Side-chain swaps in a nanobody against TusB/DsrH

A tyrosine projecting from a helix marked the site on the target, the sulfur relay protein TusB/DsrH from Methylococcales. The binder was a nanobody of 112 residues. All structures and binding outcomes described here came from computational prediction, and none was measured.

Target sequence: MLHLVFQSPIETAILERSDSGDVIVFLENSVLRILQKGALSDSLSRQLTTNRLCVLSDDISVRGIMAEELVKGIEVIDYAELVDLTIKNTVIQSWC

Starting nanobody: EVQLVESGGGLVQAGGSLRLSCVASGIEFIMVVRAWYRQPPGNERDWVATIWYEHDWDADSVKGRFTVSRDNAKNTLYLQMNSLEPEDTATYYCWDFSKVIWGQGTLVTVSS

Folding the sequences together gives this model.
Amino acid sequence: MLHLVFQSPIETAILERSDSGDVIVFLENSVLRILQKGALSDSLSRQLTTNRLCVLSDDISVRGIMAEELVKGIEVIDYAELVDLTIKNTVIQSWC
Amino acid sequence: EVQLVESGGGLVQAGGSLRLSCVASGIEFIMVVRAWYRQPPGNERDWVATIWYEHDWDADSVKGRFTVSRDNAKNTLYLQMNSLEPEDTATYYCWDFSKVIWGQGTLVTVSS
């Protein structure tokens, strides 16, 4: 299952509702919640043991976020990779 | 509430053109992340094209023949279909990624 996360206030609920093997993509302002120094860093590190976590390169770039500032293990992907994920996953949930 | 309504389908001869429209309604709909899918008779739904902000992608099977575009002022996504082939016969669906909703579909039939 693919999760597209556009809005930051519901990240805890998203992590609780994800099954092992689900892919989670952080988009738009939700990218502000995946920083190493953020409140969710421990939760995200635990999630990485069962899930693939991704962030769109464009969304961190426009916010002045460097890849090194993210929780370790989060993958930076481009638009082509994001579109490919949306094609390969028949079940998609979006969080706004 | 948010709804997607496709239109512009119909019967067309091979080599012809059609322009499909997908009108979004609802004041919460501001996303420009939408896709066209199609479901040929008796087959699974196939991806056709995606527009993600100012970027677009299309399937190899329609490359060079179909163009996706949008008019944000009208909350409308378009699919311009040229050089239509009988294999393009399908129900065409609009999909919105932010609201995770499909439209009702519009039937395109391409005769030989």

Numbering ran sequentially along each chain, without an antibody scheme, making that tyrosine Tyr79. In the starting design, the binder's CDR2 residues Trp52, Tyr53 and His55 gathered around it, with Tyr53 also hydrogen-bonded to target Glu28. Binder Trp47, Thr50 and Trp57 covered the target's helical Ala80, Val83 and Ile87. In CDR1, Met31 touched target Phe6, while in CDR3, Phe97 lay against target Leu4 and Thr86, and Val100 against target Ser94. Each variant was made from, and compared with, the best design so far, called the incumbent.

Swapping in T50L+H55Y was predicted to leave the nanobody a far weaker binder. Binder Thr50 had rested on target Val83, and binder His55 on target Tyr79. The variant could not be placed reliably, so its contacts were unknown. The larger side chains may have crowded the helix, but the effects of the two swaps could not be separated.

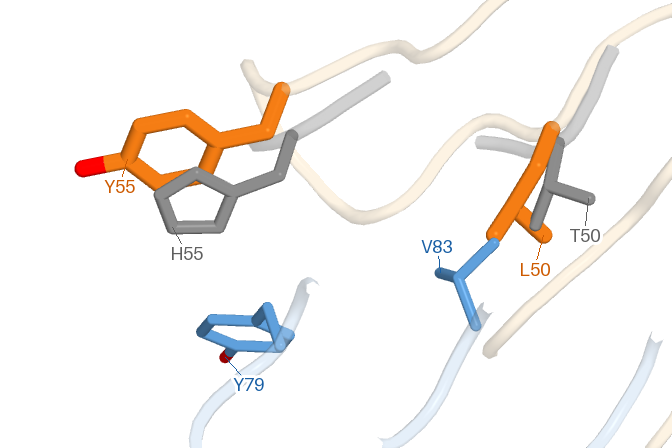
T50L+H55Y overlaid on the earlier pose near target Tyr79 and Val83, with old side chains gray, new ones orange and target residues blue. Only one of the repeated predictions is pictured each time, with dashes for its possible hydrogen bonds; the text counts only contacts that most of the models share.

Introduced into CDR3, V100Y gave a lower predicted affinity. Valine had sat against Ser94 on a target strand, and with tyrosine no dependable pose emerged. A long aromatic side chain possibly fitted poorly beside that strand.

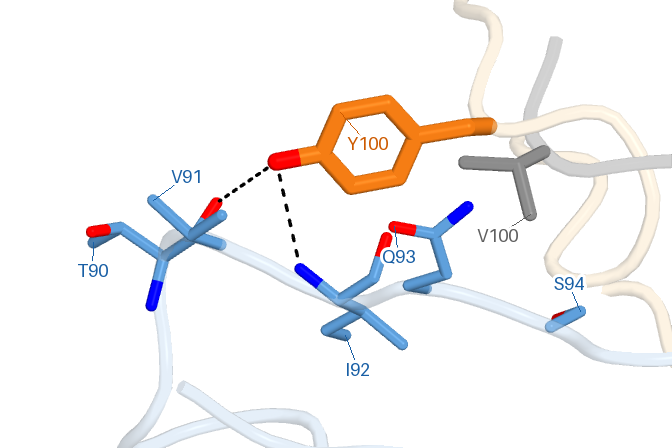
V100Y beside the target stretch from Thr90 to Ser94.

The binder with W52E+S98D was expected to bind about as avidly as the incumbent, which stayed in place. Binder Trp52 had covered target Leu27, Tyr79 and Leu82. The new glutamate hydrogen-bonded to Tyr79, but lay near the like charges of target Glu28 and Asp59. In CDR3, Asp98 met target Cys96, which serine had only grazed. The pose shifted: binder Val33, Tyr37 and Trp47 picked up target Phe6, Val83 and Tyr79, respectively, while Trp47 left target Ile87, binder Thr50 left Val83, and binder Tyr53 lost its bond to Glu28. Gains and losses apparently cancelled.

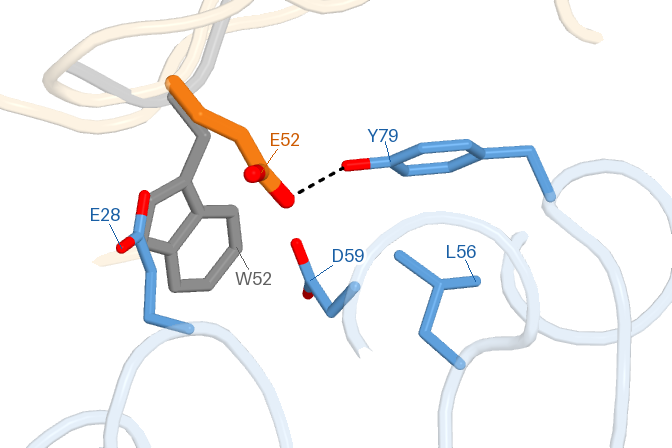
W52E near target Glu28, Asp59 and Tyr79, with the old binder overlaid on the new pose.

Swapping in H55K+V100Y made for a far weaker binder in the prediction. The histidine on target Tyr79 and the valine on target Ser94 were both replaced, and the resulting arrangement was uncertain. The drop exceeded that of V100Y alone, suggesting that a flexible, charged lysine was a poor substitute for the histidine ring.

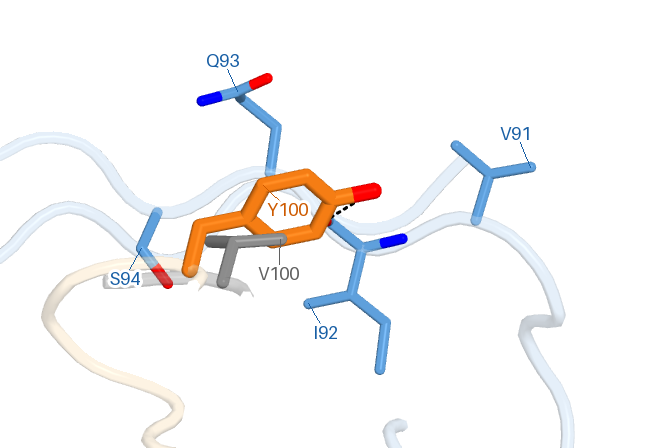
V100Y with target Val91, Ile92, Gln93 and Ser94.

Introduced alone, W52D severely compromised the computed affinity. It removed the indole that had spanned target Leu27, Tyr79 and Leu82, and left no trustworthy pose. Charge was probably not the whole explanation, since glutamate had been tolerated here alongside S98D. Aspartate may have been too short to bond to Tyr79, or the partner swap may have compensated in the earlier variant.

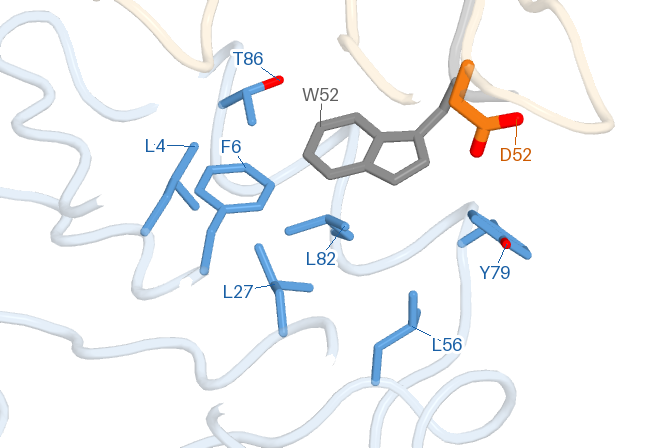
W52D overlaid on the earlier pose among target Leu27, Tyr79 and Leu82.

The binder with F97L was predicted to bind less avidly than the incumbent. Binder Phe97 had pressed against target Leu4 and Thr86, with a backbone hydrogen bond to target Ser94. Where the leucine sat could not be established, but hydrophobic character alone seemed insufficient, perhaps because this shorter, branched side chain lacked the reach.

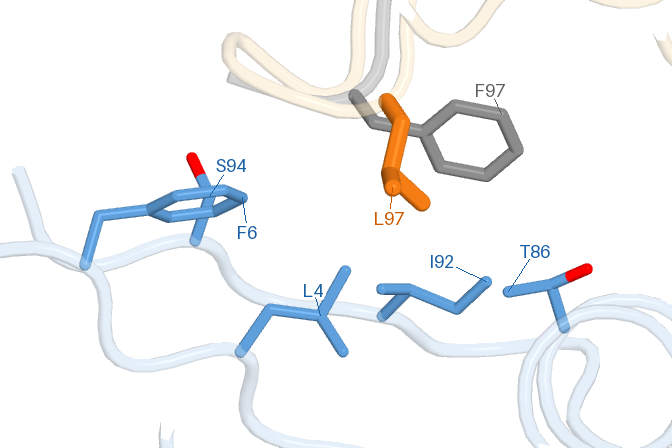
F97L among target Leu4, Phe6, Thr86 and Ser94.

Swapping in W52S+Y53G left a far weaker binder, as modelled. The two CDR2 rings had together covered target Leu27, Glu28, Tyr79 and Leu82, and without them the pose was unresolved. Serine and glycine probably offered too little surface, and glycine may also have loosened the loop.

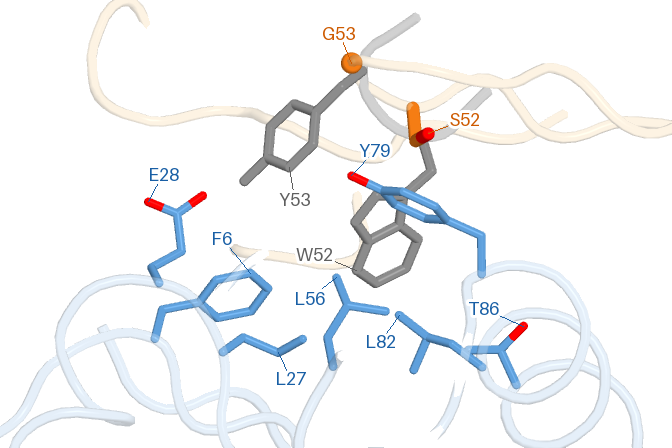
W52S+Y53G overlaid on the earlier pose near target Leu27, Glu28, Tyr79 and Leu82.

Introduced into CDR2, H55W reduced the predicted affinity. Histidine had leaned on target Tyr79, whereas the tryptophan variant had no well-defined position on the target. A larger ring offers more surface for stacking, but there may have been no room to use it.

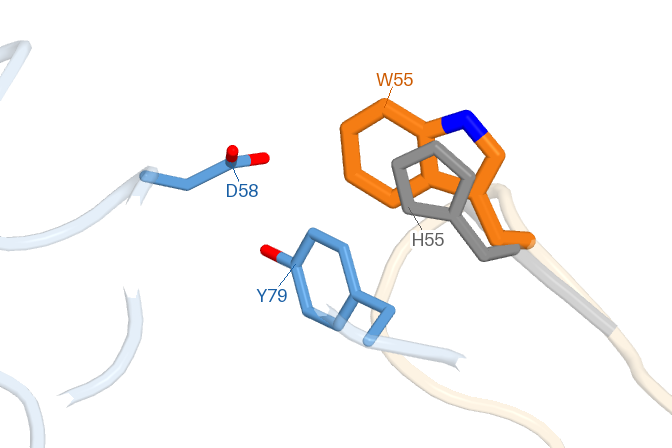
H55W beside target Asp58 and Tyr79.

The binder with Y53Q+F97N was expected to bind much less avidly than the incumbent. Polar amides replaced the ring on target Glu28 and Tyr79 and the ring on target Leu4 and Thr86. No reliable pose remained, plausibly because packing was weakened at two parts of the site at once.

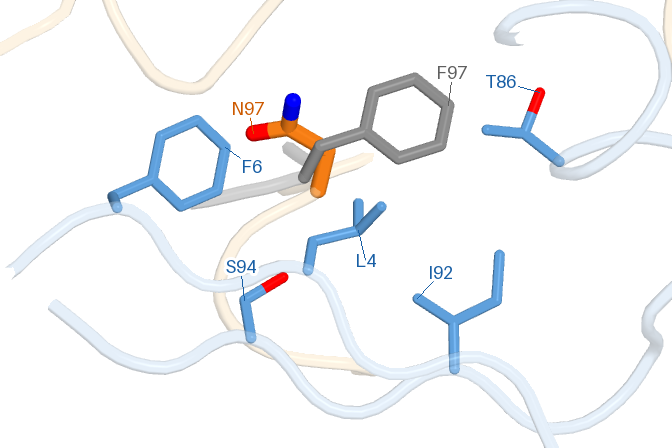
F97N overlaid on the earlier pose near target Leu4, Phe6, Thr86 and Ser94.

Swapping in V33Y+W52I was predicted to make a far stronger binder, and this variant became the incumbent. In CDR1, Val33 had made no lasting contact, but tyrosine reached target Phe6 and hydrogen-bonded to target Glu28, while binder Tyr53 lost its own bond to that residue. Binder Ile52 kept target Tyr79 but gave up Leu27 and Leu82. CDR3 also engaged more closely: Trp95 met target Ile92, and Ser98 touched Phe6 and formed a backbone hydrogen bond to target Ser94. The smaller isoleucine may have made room for the tyrosine, though neither swap was tested alone.

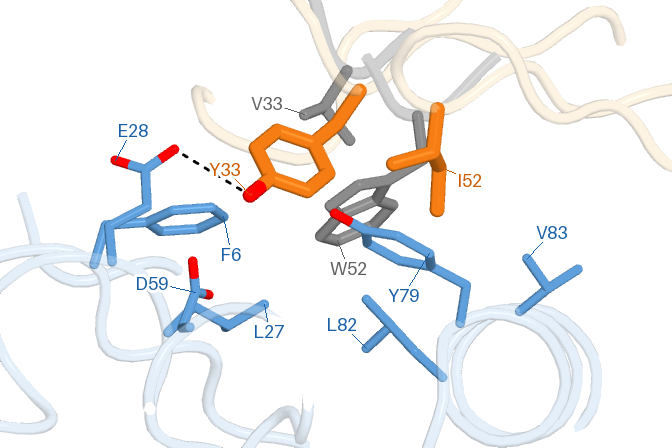
V33Y+W52I among target Phe6, Leu27, Glu28, Tyr79 and Leu82.

Introduced into this new incumbent, I52T+F97Q gave a sharply lower computed affinity. Isoleucine on target Tyr79 and phenylalanine on target Leu4 and Thr86 both gave way to polar side chains, and the new contacts could not be determined. Burying polar groups against these largely nonpolar surfaces was probably costly.

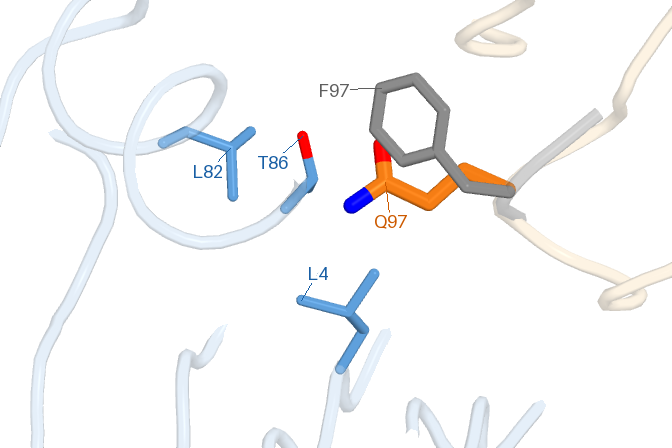
F97Q overlaid on the earlier pose near target Leu4, Leu82 and Thr86.

The binder with F97S was predicted to bind far less avidly than the incumbent. Serine kept the backbone bond to target Ser94 and touched target Phe6, but no longer covered Leu4 or Thr86. Binder Tyr33 lost its bond to target Glu28, and binder Ser98 its hold on Phe6 and Ser94. New contacts from binder Met31 to Phe6 and from Tyr33 to target Leu82 apparently did not compensate, suggesting that position 97 needed a sizeable nonpolar side chain.

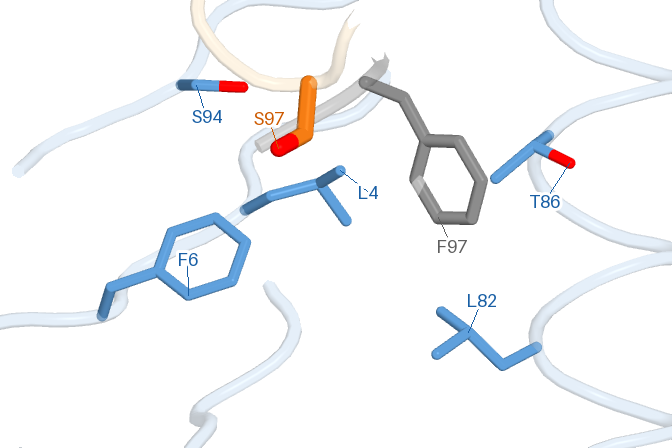
F97S among target Leu4, Phe6, Thr86 and Ser94.

Swapping in T50E+F97L left a much weaker binder in the prediction. Threonine had touched target Val83, and phenylalanine target Leu4 and Thr86, but the variant's placement was unclear. F97L had already been unfavorable in the starting design, and a carboxylate facing nonpolar Val83 probably added to the cost.

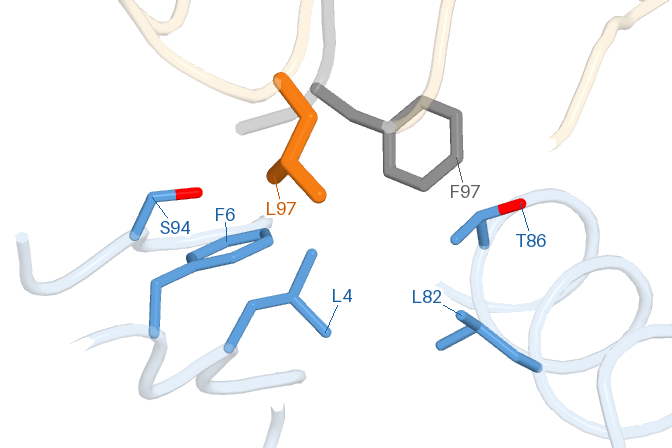
F97L overlaid on the earlier pose near target Leu4, Phe6, Leu82 and Thr86.

Introduced together, I52Y+Y53K greatly reduced the modelled affinity. Both positions stayed on target Tyr79, while the new tyrosine added target Leu82 and the lysine formed salt bridges with target Glu28, Asp58 and Asp59. Binder Tyr33 and Phe97 also gained target Leu82 and Ile92, respectively. However, Tyr33 lost its bond to Glu28, binder Trp95 left Ile92, and binder Ser98 lost its backbone bond to target Ser94. Those losses may have outweighed the salt bridges, which often contribute little when exposed to water.

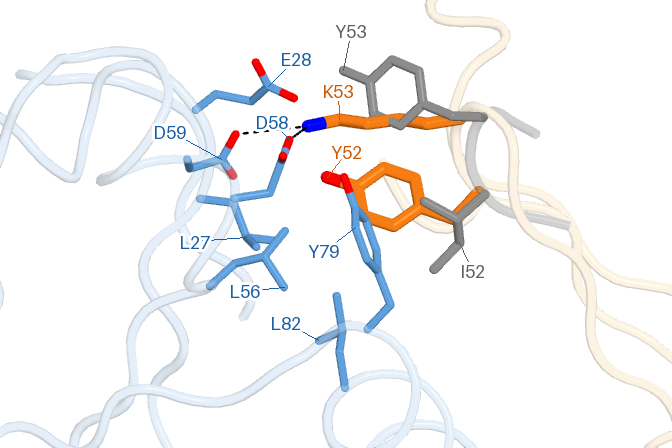
I52Y+Y53K near target Glu28, Asp58, Asp59, Tyr79 and Leu82.

The binder with Y33G+Y53D was expected to bind far less avidly than the incumbent. Glycine retained none of the tyrosine's contacts with target Phe6 and Glu28, and aspartate only brushed target Tyr79, where a ring had rested. Binder Phe97 lost target Leu4, although binder Trp95 gained target Thr86. Beyond the lost packing, a negative charge likely suited this acidic part of the target poorly.

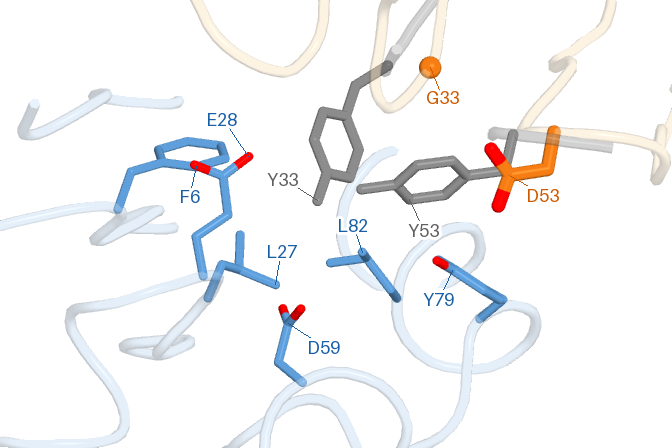
Y33G+Y53D near target Phe6, Glu28, Asp59 and Tyr79.

Swapping in F97M gave a stronger predicted binder, which became the incumbent. Methionine kept target Leu4 and Thr86 and extended to target Leu82, although the backbone bond to target Ser94 was no longer seen. Binder Tyr33 now also pressed against target Glu28, and binder Trp95 against Thr86. A long, flexible, nonpolar chain may have followed this surface better than a rigid ring or a branched leucine.

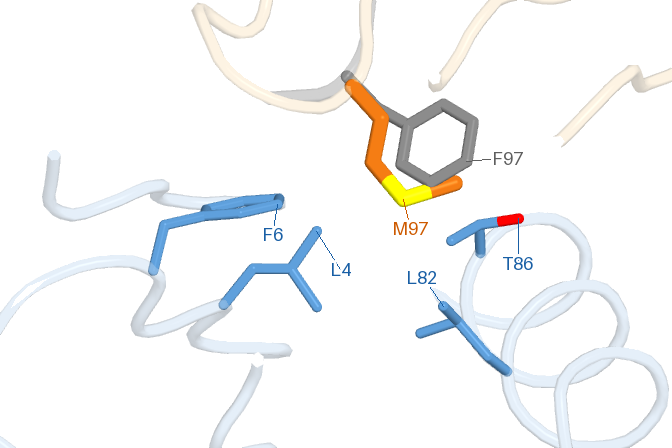
F97M among target Leu4, Phe6, Leu82 and Thr86.

Introduced into that design, Y33F+Y53R lowered the predicted affinity. Binder Tyr33 had held target Phe6 and Glu28, whereas phenylalanine merely grazed target Leu82. Binder Tyr53, bonded to Glu28 again in this incumbent, became an arginine that stayed on target Tyr79, hydrogen-bonded to it and formed salt bridges with target Glu28, Asp58 and Asp59. Binder Met31 gained Glu28, and binder Met97 lost Leu82. The hydroxyl of Tyr33 may have been what anchored its ring, though the paired swap left this unproven.

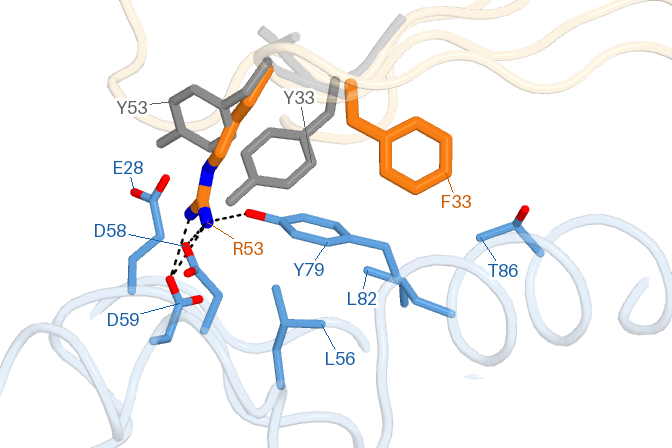
Y33F+Y53R near target Glu28, Asp58, Asp59, Tyr79 and Leu82.

The binder with Y33P+I52V was computed to bind much less avidly than the incumbent. Valine stayed on target Tyr79 as isoleucine had, but proline lost target Phe6 and Glu28, and binder His55 slipped off Tyr79. Removal of the tyrosine seemed the likelier cause, and proline may also have distorted CDR1.

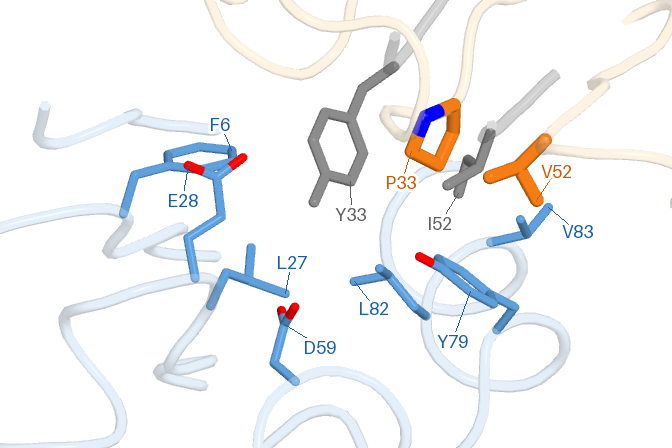
Y33P+I52V among target Phe6, Glu28, Tyr79 and Leu82.

Swapping in S98P+V100N was predicted to leave a stronger binder, and both swaps were kept. Proline retained serine's contact with target Phe6 and added target Cys96. Asparagine traded valine's packing on target Ile92 and Ser94 for a hydrogen bond to the backbone of Ile92, while binder Met97 lost target Leu82. Proline may have stiffened CDR3 in a useful shape, and an amide can pair with an exposed strand backbone, but their contributions could not be separated.

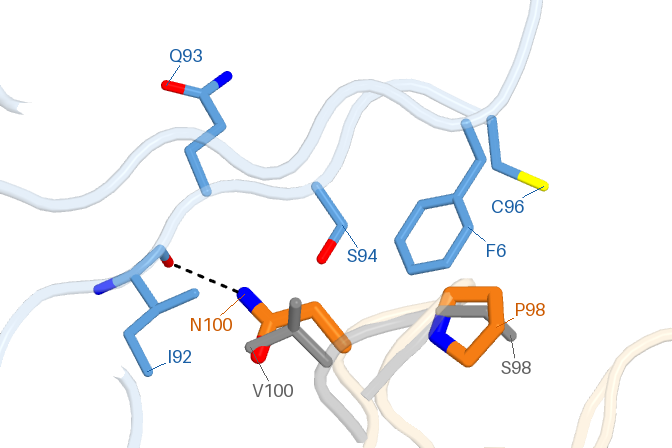
S98P+V100N beside target Phe6, Ile92, Ser94 and Cys96.

That variant was the best design overall. It carried V33Y+W52I+F97M+S98P+V100N, had a confidently modelled interface and was predicted to bind far more strongly than the starting nanobody.

Final nanobody: EVQLVESGGGLVQAGGSLRLSCVASGIEFIMVYRAWYRQPPGNERDWVATIIYEHDWDADSVKGRFTVSRDNAKNTLYLQMNSLEPEDTATYYCWDMPKNIWGQGTLVTVSS

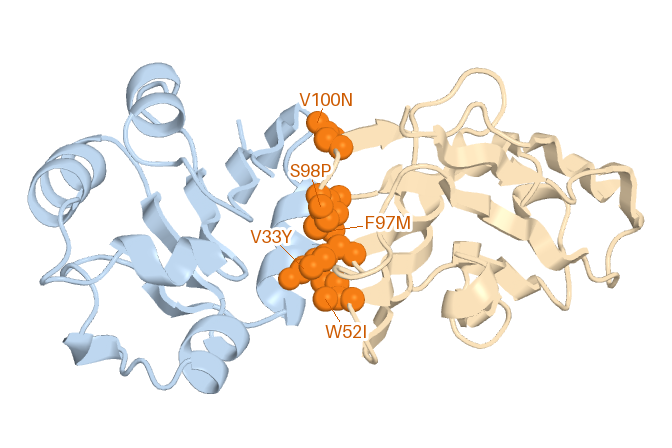
The whole final complex, with the target pale blue, the binder pale orange and side chains that differ from the start as orange spheres.

For this target, the predictions favored a tyrosine at binder position 33, with its ring on target Phe6 and its hydroxyl on target Glu28, paired with a medium-sized nonpolar residue at 52. Binder Ile52, Tyr53 and His55 surrounded target Tyr79, while binder Trp47, Thr50 and Trp57 covered the helix around target Val83, although those tryptophans were never varied. Binder position 97 did best with a long nonpolar side chain: the final methionine met target Leu4, Phe6 and Thr86 and again made the backbone bond to target Ser94. Around it, binder Trp95 covered target Thr86 and Ile92, and proline at 98 with a small amide at 100 suited the target's C-terminal stretch.

The predictions disfavored short or polar side chains at binder position 97, aspartate at 52, and bulky rings at 55 or 100. On the evidence of paired swaps only, they also disfavored enlarging or charging Thr50 and replacing Tyr33 or Tyr53, even when the replacement at 53 formed salt bridges with the target's acidic patch. Overall, they favored well-fitted nonpolar packing supported by a few hydrogen bonds over added charge.